Researcher: What surface does this nanobody cover on its target, an AH domain-containing protein?

Target: MSHNALCFELAMGLECTRQIISEKLGRGSRTVDLELEAQIDILRDNKKKYENILKLAQTLATQLFQMVHTQKQLGDAFADLSLKSLELHEEFGYNADTQKLLAKNGETLLGAINFFIASVNTLVNKTIEDTLMTVKQYENARIEYDAYRTDLEELNLGPRDANTLPKIEQSQHLFQIHKEKYDKMRSDVSVKLKFLEENKVKFFLAF

Starting nanobody: EVQLVESGGGVVQPGGSLRLSCVASRIDFNSFYMAWYRQTPGNQRDWLATIFLNGVTLYADSVKGRFTVSRDNAKNTVYLQMNSLRPEDTALYYCRDYLNDYWGQGTLVTVSS

The two are predicted to dock like this:
Amino acid sequence: MSHNALCFELAMGLECTRQIISEKLGRGSRTVDLELEAQIDILRDNKKKYENILKLAQTLATQLFQMVHTQKQLGDAFADLSLKSLELHEEFGYNADTQKLLAKNGETLLGAINFFIASVNTLVNKTIEDTLMTVKQYENARIEYDAYRTDLEELNLGPRDANTLPKIEQSQHLFQIHKEKYDKMRSDVSVKLKFLEENKVKFFLAF
Amino acid sequence: EVQLVESGGGVVQPGGSLRLSCVASRIDFNSFYMAWYRQTPGNQRDWLATIFLNGVTLYADSVKGRFTVSRDNAKNTVYLQMNSLRPEDTALYYCRDYLNDYWGQGTLVTVSS
């Protein structure tokens, strides 16, 4: 890498920082894809909602396990009383069998709850998280693209002479590189969001 | 076809500690509920603790605060750390794959002075 290319790259690092600050102050132009950015906001909101579903499903599994355990204890207590009572043998035996049947049904539900938790956990902590990592790369690429676009626009408003034309040509080249990177990242996010939308039902079918 | 092997049992004085291990020999360790039980002669097995695949734990009141269950899914191993042991904790200790209903052969814990 030439010495001049390194110095130009370091200056563009400062321009990216200036671009970020300018945008936060409500100044400077920002490239906007309104539809894609609205979809990204929806994804972030949905991730929070799905995290709450995971928390509630885990709480439900904990409470159901404790309930099933108590049902087994209750069934065992009735079974013991059934063995000790001629008068109430059948009544205690019936109650013992009922609680043990309910506990067995609860175990089936525990299995279903855990498949559901595993499925939603994969959606939230693997699939959505992977998409949000790509969104971060897209947002960084947008900032870089806007910084190089702004730099080129400022150079184009200035003088055109032997001192400035090489800088303008280098800026045009860097702009094109970062435009292509931005377009690639934008496409990648769009593809991942489409995948999530087309497959969302599959993650919630188990429950 | 699947074996659960408990280890770490032994003789300990009251107030002592032991750490039990349960190694699954050949299972997909995505078994969701792993549990510890104990049994004294002439009695049925008593549930002590359960650990979920994601690390959530449940305890029987009789051992809450004294026993800690943990799991290392990469090693197919579940642990029971037993502290402040009492003579009434003397029992044969079993691990169980709760939903698949697999049991180990047990490891003996004796708490005596």

Modeller: It covers a helical face, where the target's hydrophobic F65 and L110 lie among polar T62 and N114 and charged K72 and E107. Numbering is sequential along each chain, without an antibody scheme. All structures and effects here are computed predictions about the interface, not measurements.

Researcher: What does Y98->Q do in the nanobody's CDR3?

Modeller: Y98 lies against the target's F65 and E107 and hydrogen-bonds to K72 and E107. The mutation is predicted to weaken binding greatly. The mutant cannot be placed reliably, perhaps because glutamine lacks the ring that rests on F65.

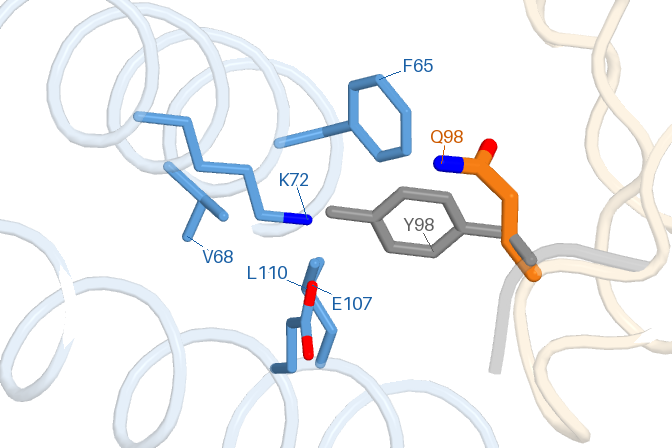
Y98->Q laid onto the earlier pose near target F65, K72 and E107, with the old side chain gray, the new one orange and target residues blue. Only one of the repeated predictions is pictured each time, with dashes for its possible hydrogen bonds; the text follows the consensus of the predictions, so the two can differ.

Researcher: And F32->N in CDR1 with V56->T in CDR2?

Modeller: F32 contacts the target's N114 and F115, while V56 only grazes T62. Predicted affinity is higher, making this the best design so far. N32 hydrogen-bonds to target N114, and T56 still grazes T62. Pairing two amides may help, but neither mutation is tested alone.

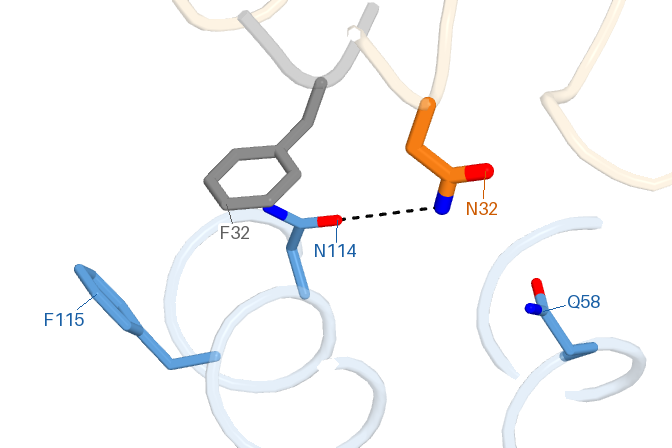
F32->N beside target N114 and F115.

Researcher: With those kept, what about Y33->I in CDR1?

Modeller: In this design, Y33 touches the target's A61 and L110. The mutation is predicted to be beneficial and is carried forward. I33 sits against target L110 and N114, where a compact hydrophobic side chain may fit more easily than a long aromatic one.

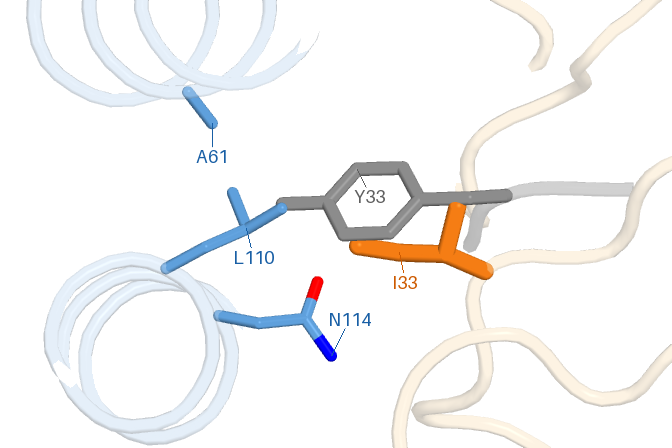
Y33->I among target A61, L110 and N114.

Researcher: How does Y98->S fare?

Modeller: Y98 now touches target L110 as well as F65 and E107, with both hydrogen bonds intact. Predicted affinity is lower than for the best design so far. Serine only brushes F65 and is probably too short to bring its hydroxyl to the target's charged pair.

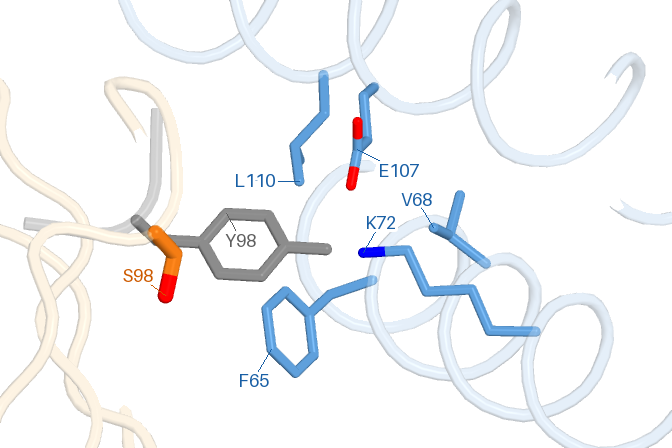
Y98->S near target F65, K72 and E107.

Researcher: What about F52->Y in CDR2?

Modeller: F52 nestles among the target's Q58, A61, T62 and F65. Tyrosine is predicted to be strongly deleterious. No dependable binding arrangement emerges, so I can only infer that the added hydroxyl lacks room or a polar partner.

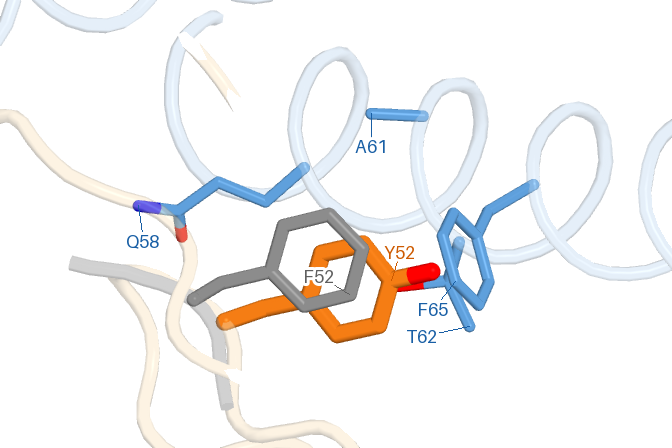
F52->Y among target Q58, A61, T62 and F65.

Researcher: And Y98->W?

Modeller: The tyrosine bridges target K72 and E107 while touching F65 and L110. Tryptophan is predicted to weaken binding. It keeps the packing and adds target V68, but loses both hydrogen bonds, suggesting that extra surface cannot replace them.

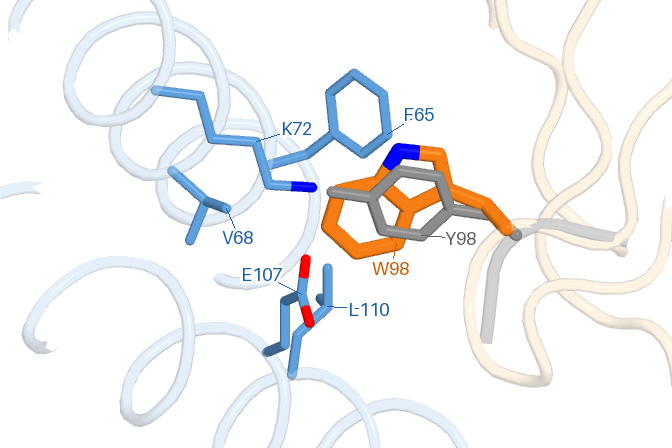
Y98->W near target F65, V68, K72 and E107.

Researcher: What happens with F52->H?

Modeller: The phenyl ring spans target Q58, A61, T62 and F65. With histidine, predicted affinity is far lower. H52 retains only T62, and the nanobody's T56 shifts from target Q58 to T62. A smaller, polar ring probably covers this patch poorly.

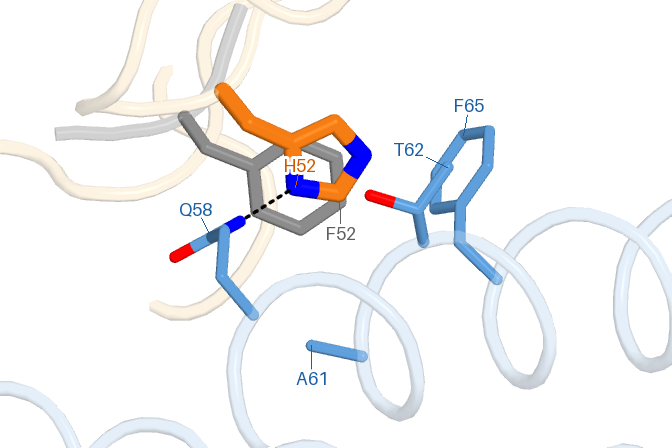
F52->H beside target Q58, A61, T62 and F65.

Researcher: Take L58->H in CDR2 together with L99->T in CDR3.

Modeller: L58 rests on the target's T62, F65 and Q66, and L99 on its L110, G111 and N114. The pair is predicted to weaken binding sharply, and the mutant's placement is uncertain. Both mutations make hydrophobic contact residues more polar, and either could be responsible.

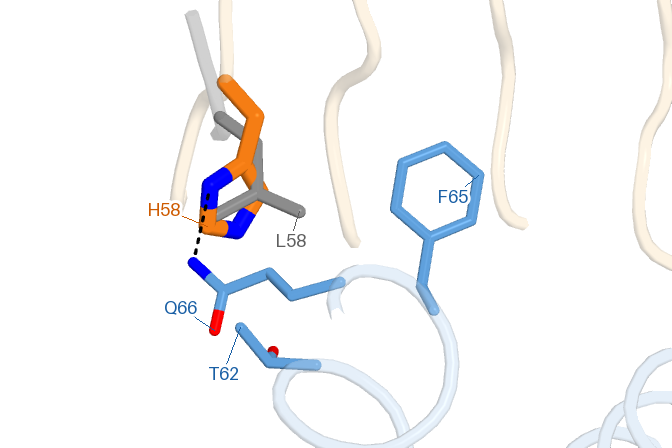
L58->H near target T62, F65 and Q66.

Researcher: What does Y98->E do?

Modeller: Y98 offers its ring to target F65 and L110 and hydrogen bonds to K72 and E107. Glutamate is predicted to be deleterious. Only the F65 contact survives. No salt bridge to K72 appears, possibly because neighbouring E107 repels the new acid.

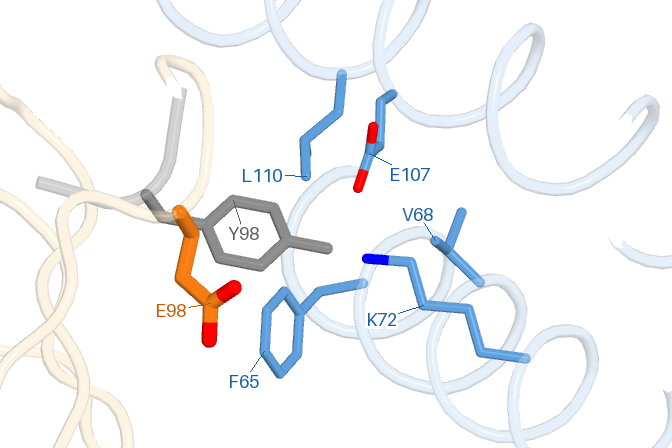
Y98->E near target F65, K72 and E107.

Researcher: And I33->M combined with F52->Y?

Modeller: I33 meets target L110 and N114, while F52 covers the patch around A61. Predicted affinity falls steeply, with no trustworthy pose. F52->Y behaves similarly alone, so it may explain the loss, and methionine's own effect is unknown.

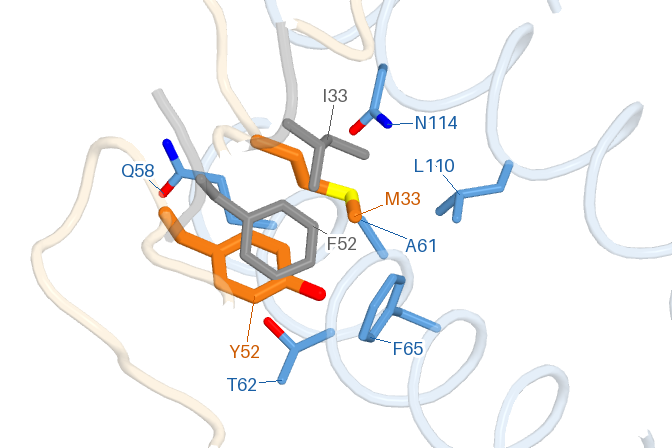
F52->Y and I33->M with target A61, F65, L110 and N114.

Researcher: How about S31->F in CDR1 with Y98->L?

Modeller: S31 makes a backbone hydrogen bond to target N114, and Y98 engages F65, K72, E107 and L110. This mutant is predicted to bind much more weakly. F31 finds no stable contact, and L98 keeps only F65. Lost hydrogen bonds at either position could contribute.

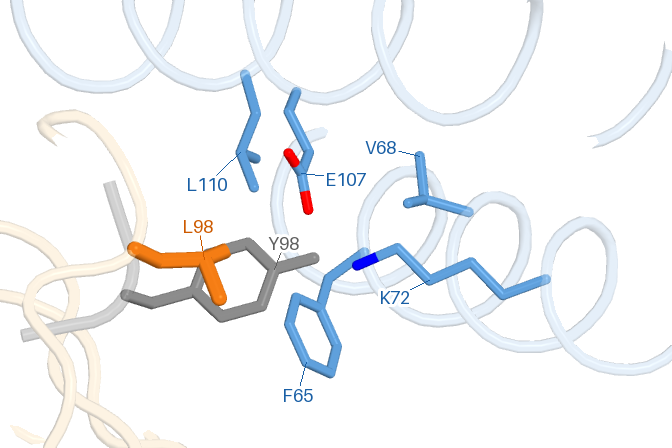
Y98->L near target F65, K72, E107 and L110.

Researcher: What of F52->S with L58->N?

Modeller: Both original residues touch target T62 and F65, with F52 also reaching Q58 and A61, and L58 reaching Q66. The combination is predicted to be highly deleterious. It has no reliable docking position, plausibly because small polar residues strip away the hydrophobic cover around F65.

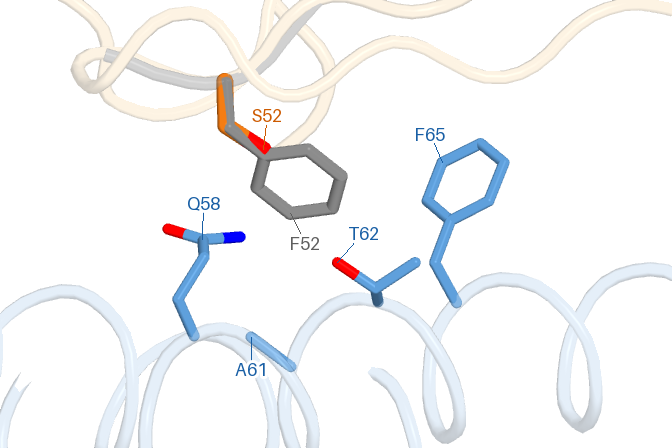
F52->S laid onto the earlier pose, with target Q58, A61, T62 and F65.

Researcher: And L58->Y alone?

Modeller: The leucine contacts target T62, F65 and Q66. Predicted affinity is much lower with tyrosine. It keeps those contacts and adds a hydrogen bond to T62's backbone, but the nanobody's framework W47 loses target F65, and its F52 and T56 lose target Q58. The larger ring may displace its neighbours.

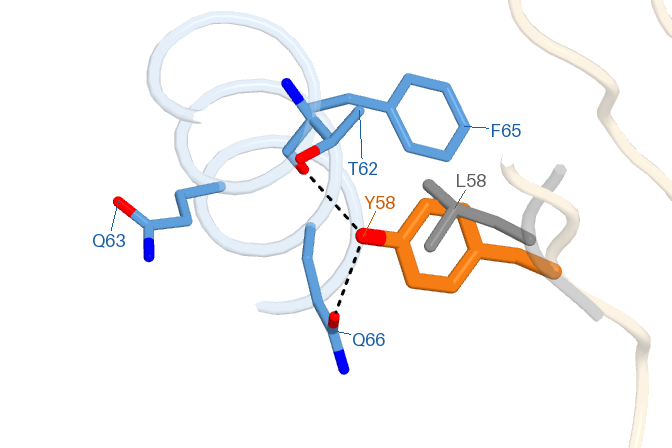
L58->Y beside target T62, F65 and Q66.

Researcher: What about F52->I with N54->R, both in CDR2?

Modeller: F52 lies across target Q58, A61, T62 and F65, and N54 also touches Q58. Together the mutations are predicted to weaken binding. I52 keeps only F65, although R54 hydrogen-bonds to target N121 and the nanobody's L53 gains Q58, I117 and A118. Those gains may not offset the missing ring and the lost contact between nanobody L99 and target N114.

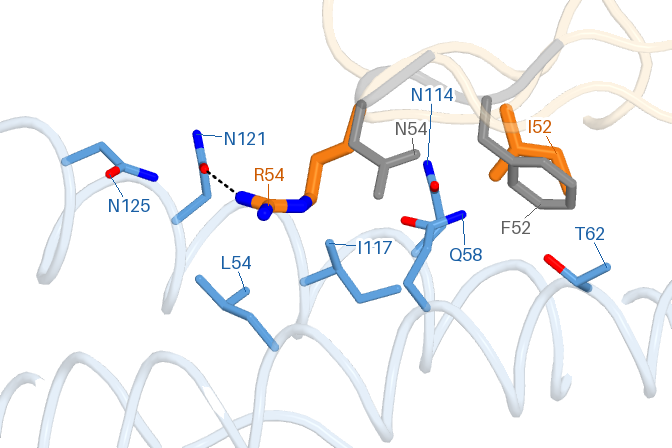
F52->I and N54->R with target Q58, T62, I117 and N121.

Researcher: And N54->T?

Modeller: N54 leans on target Q58 without a hydrogen bond. Threonine is predicted to strengthen binding, so this becomes the best design so far. T54 keeps that contact and hydrogen-bonds to Q58, while neighbouring L53 gains target I117, A118 and N121. The branched side chain may settle the loop against the helices.

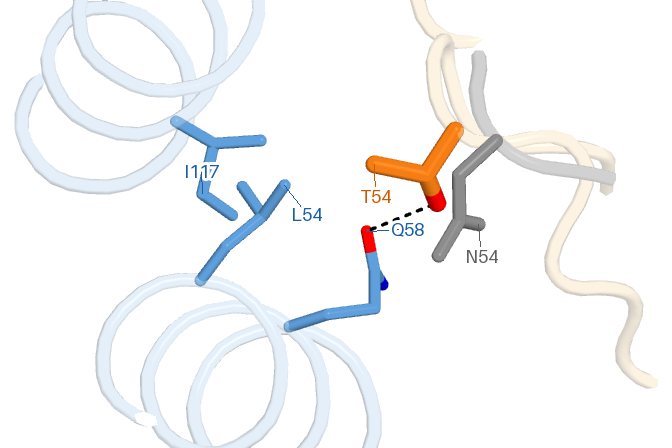
N54->T near target L54, Q58 and I117.

Researcher: From there, what do S31->T and T56->V do?

Modeller: S31 has its backbone hydrogen bond to target N114, and T56 touches target Q58. The pair is predicted to be roughly neutral and is not kept. Both interactions persist, and T31 adds target A118. Neither interaction seems to need the original side chain, though opposing effects could cancel.

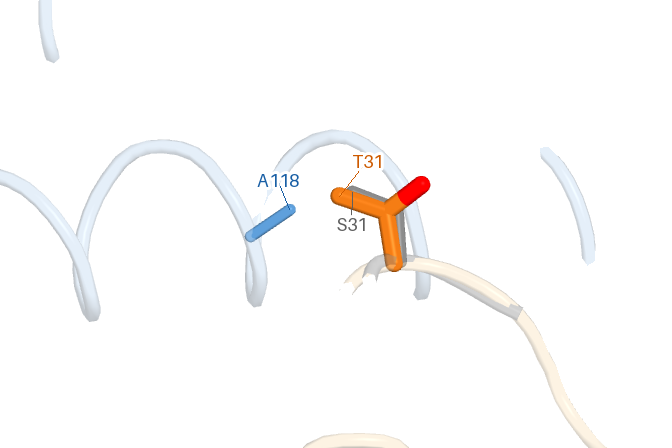
S31->T beside target A118.

Researcher: What does I33->D do?

Modeller: I33 sits against target L110 and N114. Predicted affinity is lower with aspartate. D33 hydrogen-bonds to N114 but leaves L110, while the nanobody's S31 loses its bond to N114 and its F52 loses target A61. A charge is probably costly beside hydrophobic L110.

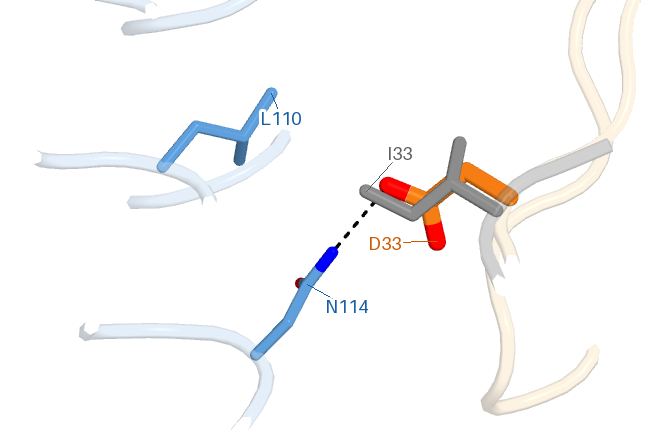
I33->D beside target L110 and N114.

Researcher: Which design is best overall?

Modeller: The one carrying F32->N, Y33->I, N54->T and V56->T. Its predicted affinity is far higher than the starting nanobody's, and its interface is modelled with confidence.

Final nanobody: EVQLVESGGGVVQPGGSLRLSCVASRIDFNSNIMAWYRQTPGNQRDWLATIFLTGTTLYADSVKGRFTVSRDNAKNTVYLQMNSLRPEDTALYYCRDYLNDYWGQGTLVTVSS

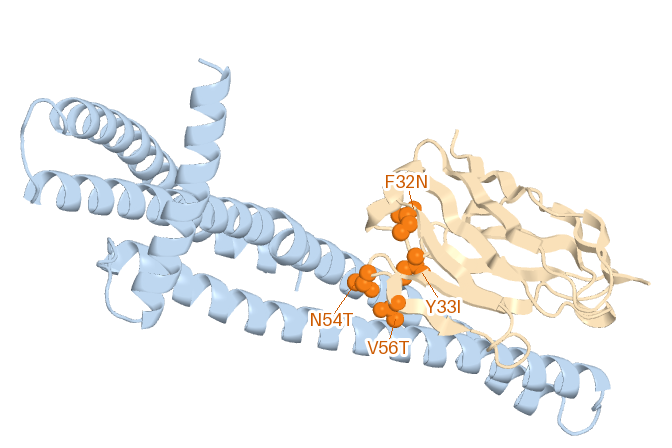
The whole final complex, with the target pale blue, the nanobody pale orange and side chains that differ from the start as orange spheres.

Researcher: So what does this target want from a binder?

Modeller: The predictions favor closely fitted hydrophobic cover around target F65, from the nanobody's F52, L58 and Y98, supported by W47 and T50. At nanobody position 98, tyrosine combines packing with hydrogen bonds to target K72 and E107, and no replacement tried matches it. Around target L110, the preferred design has aliphatic side chains, I33 and L99. A small polar residue, T54, bonds to target Q58, with nanobody L53 against the helix bearing I117. Nanobody positions 31 and 56 appear to tolerate conservative changes.

The predictions argue against a polar ring at nanobody position 52, a bulky tyrosine at 58 and acids at 33 or 98. They also disfavor gaining a hydrogen bond at the expense of the surrounding packing.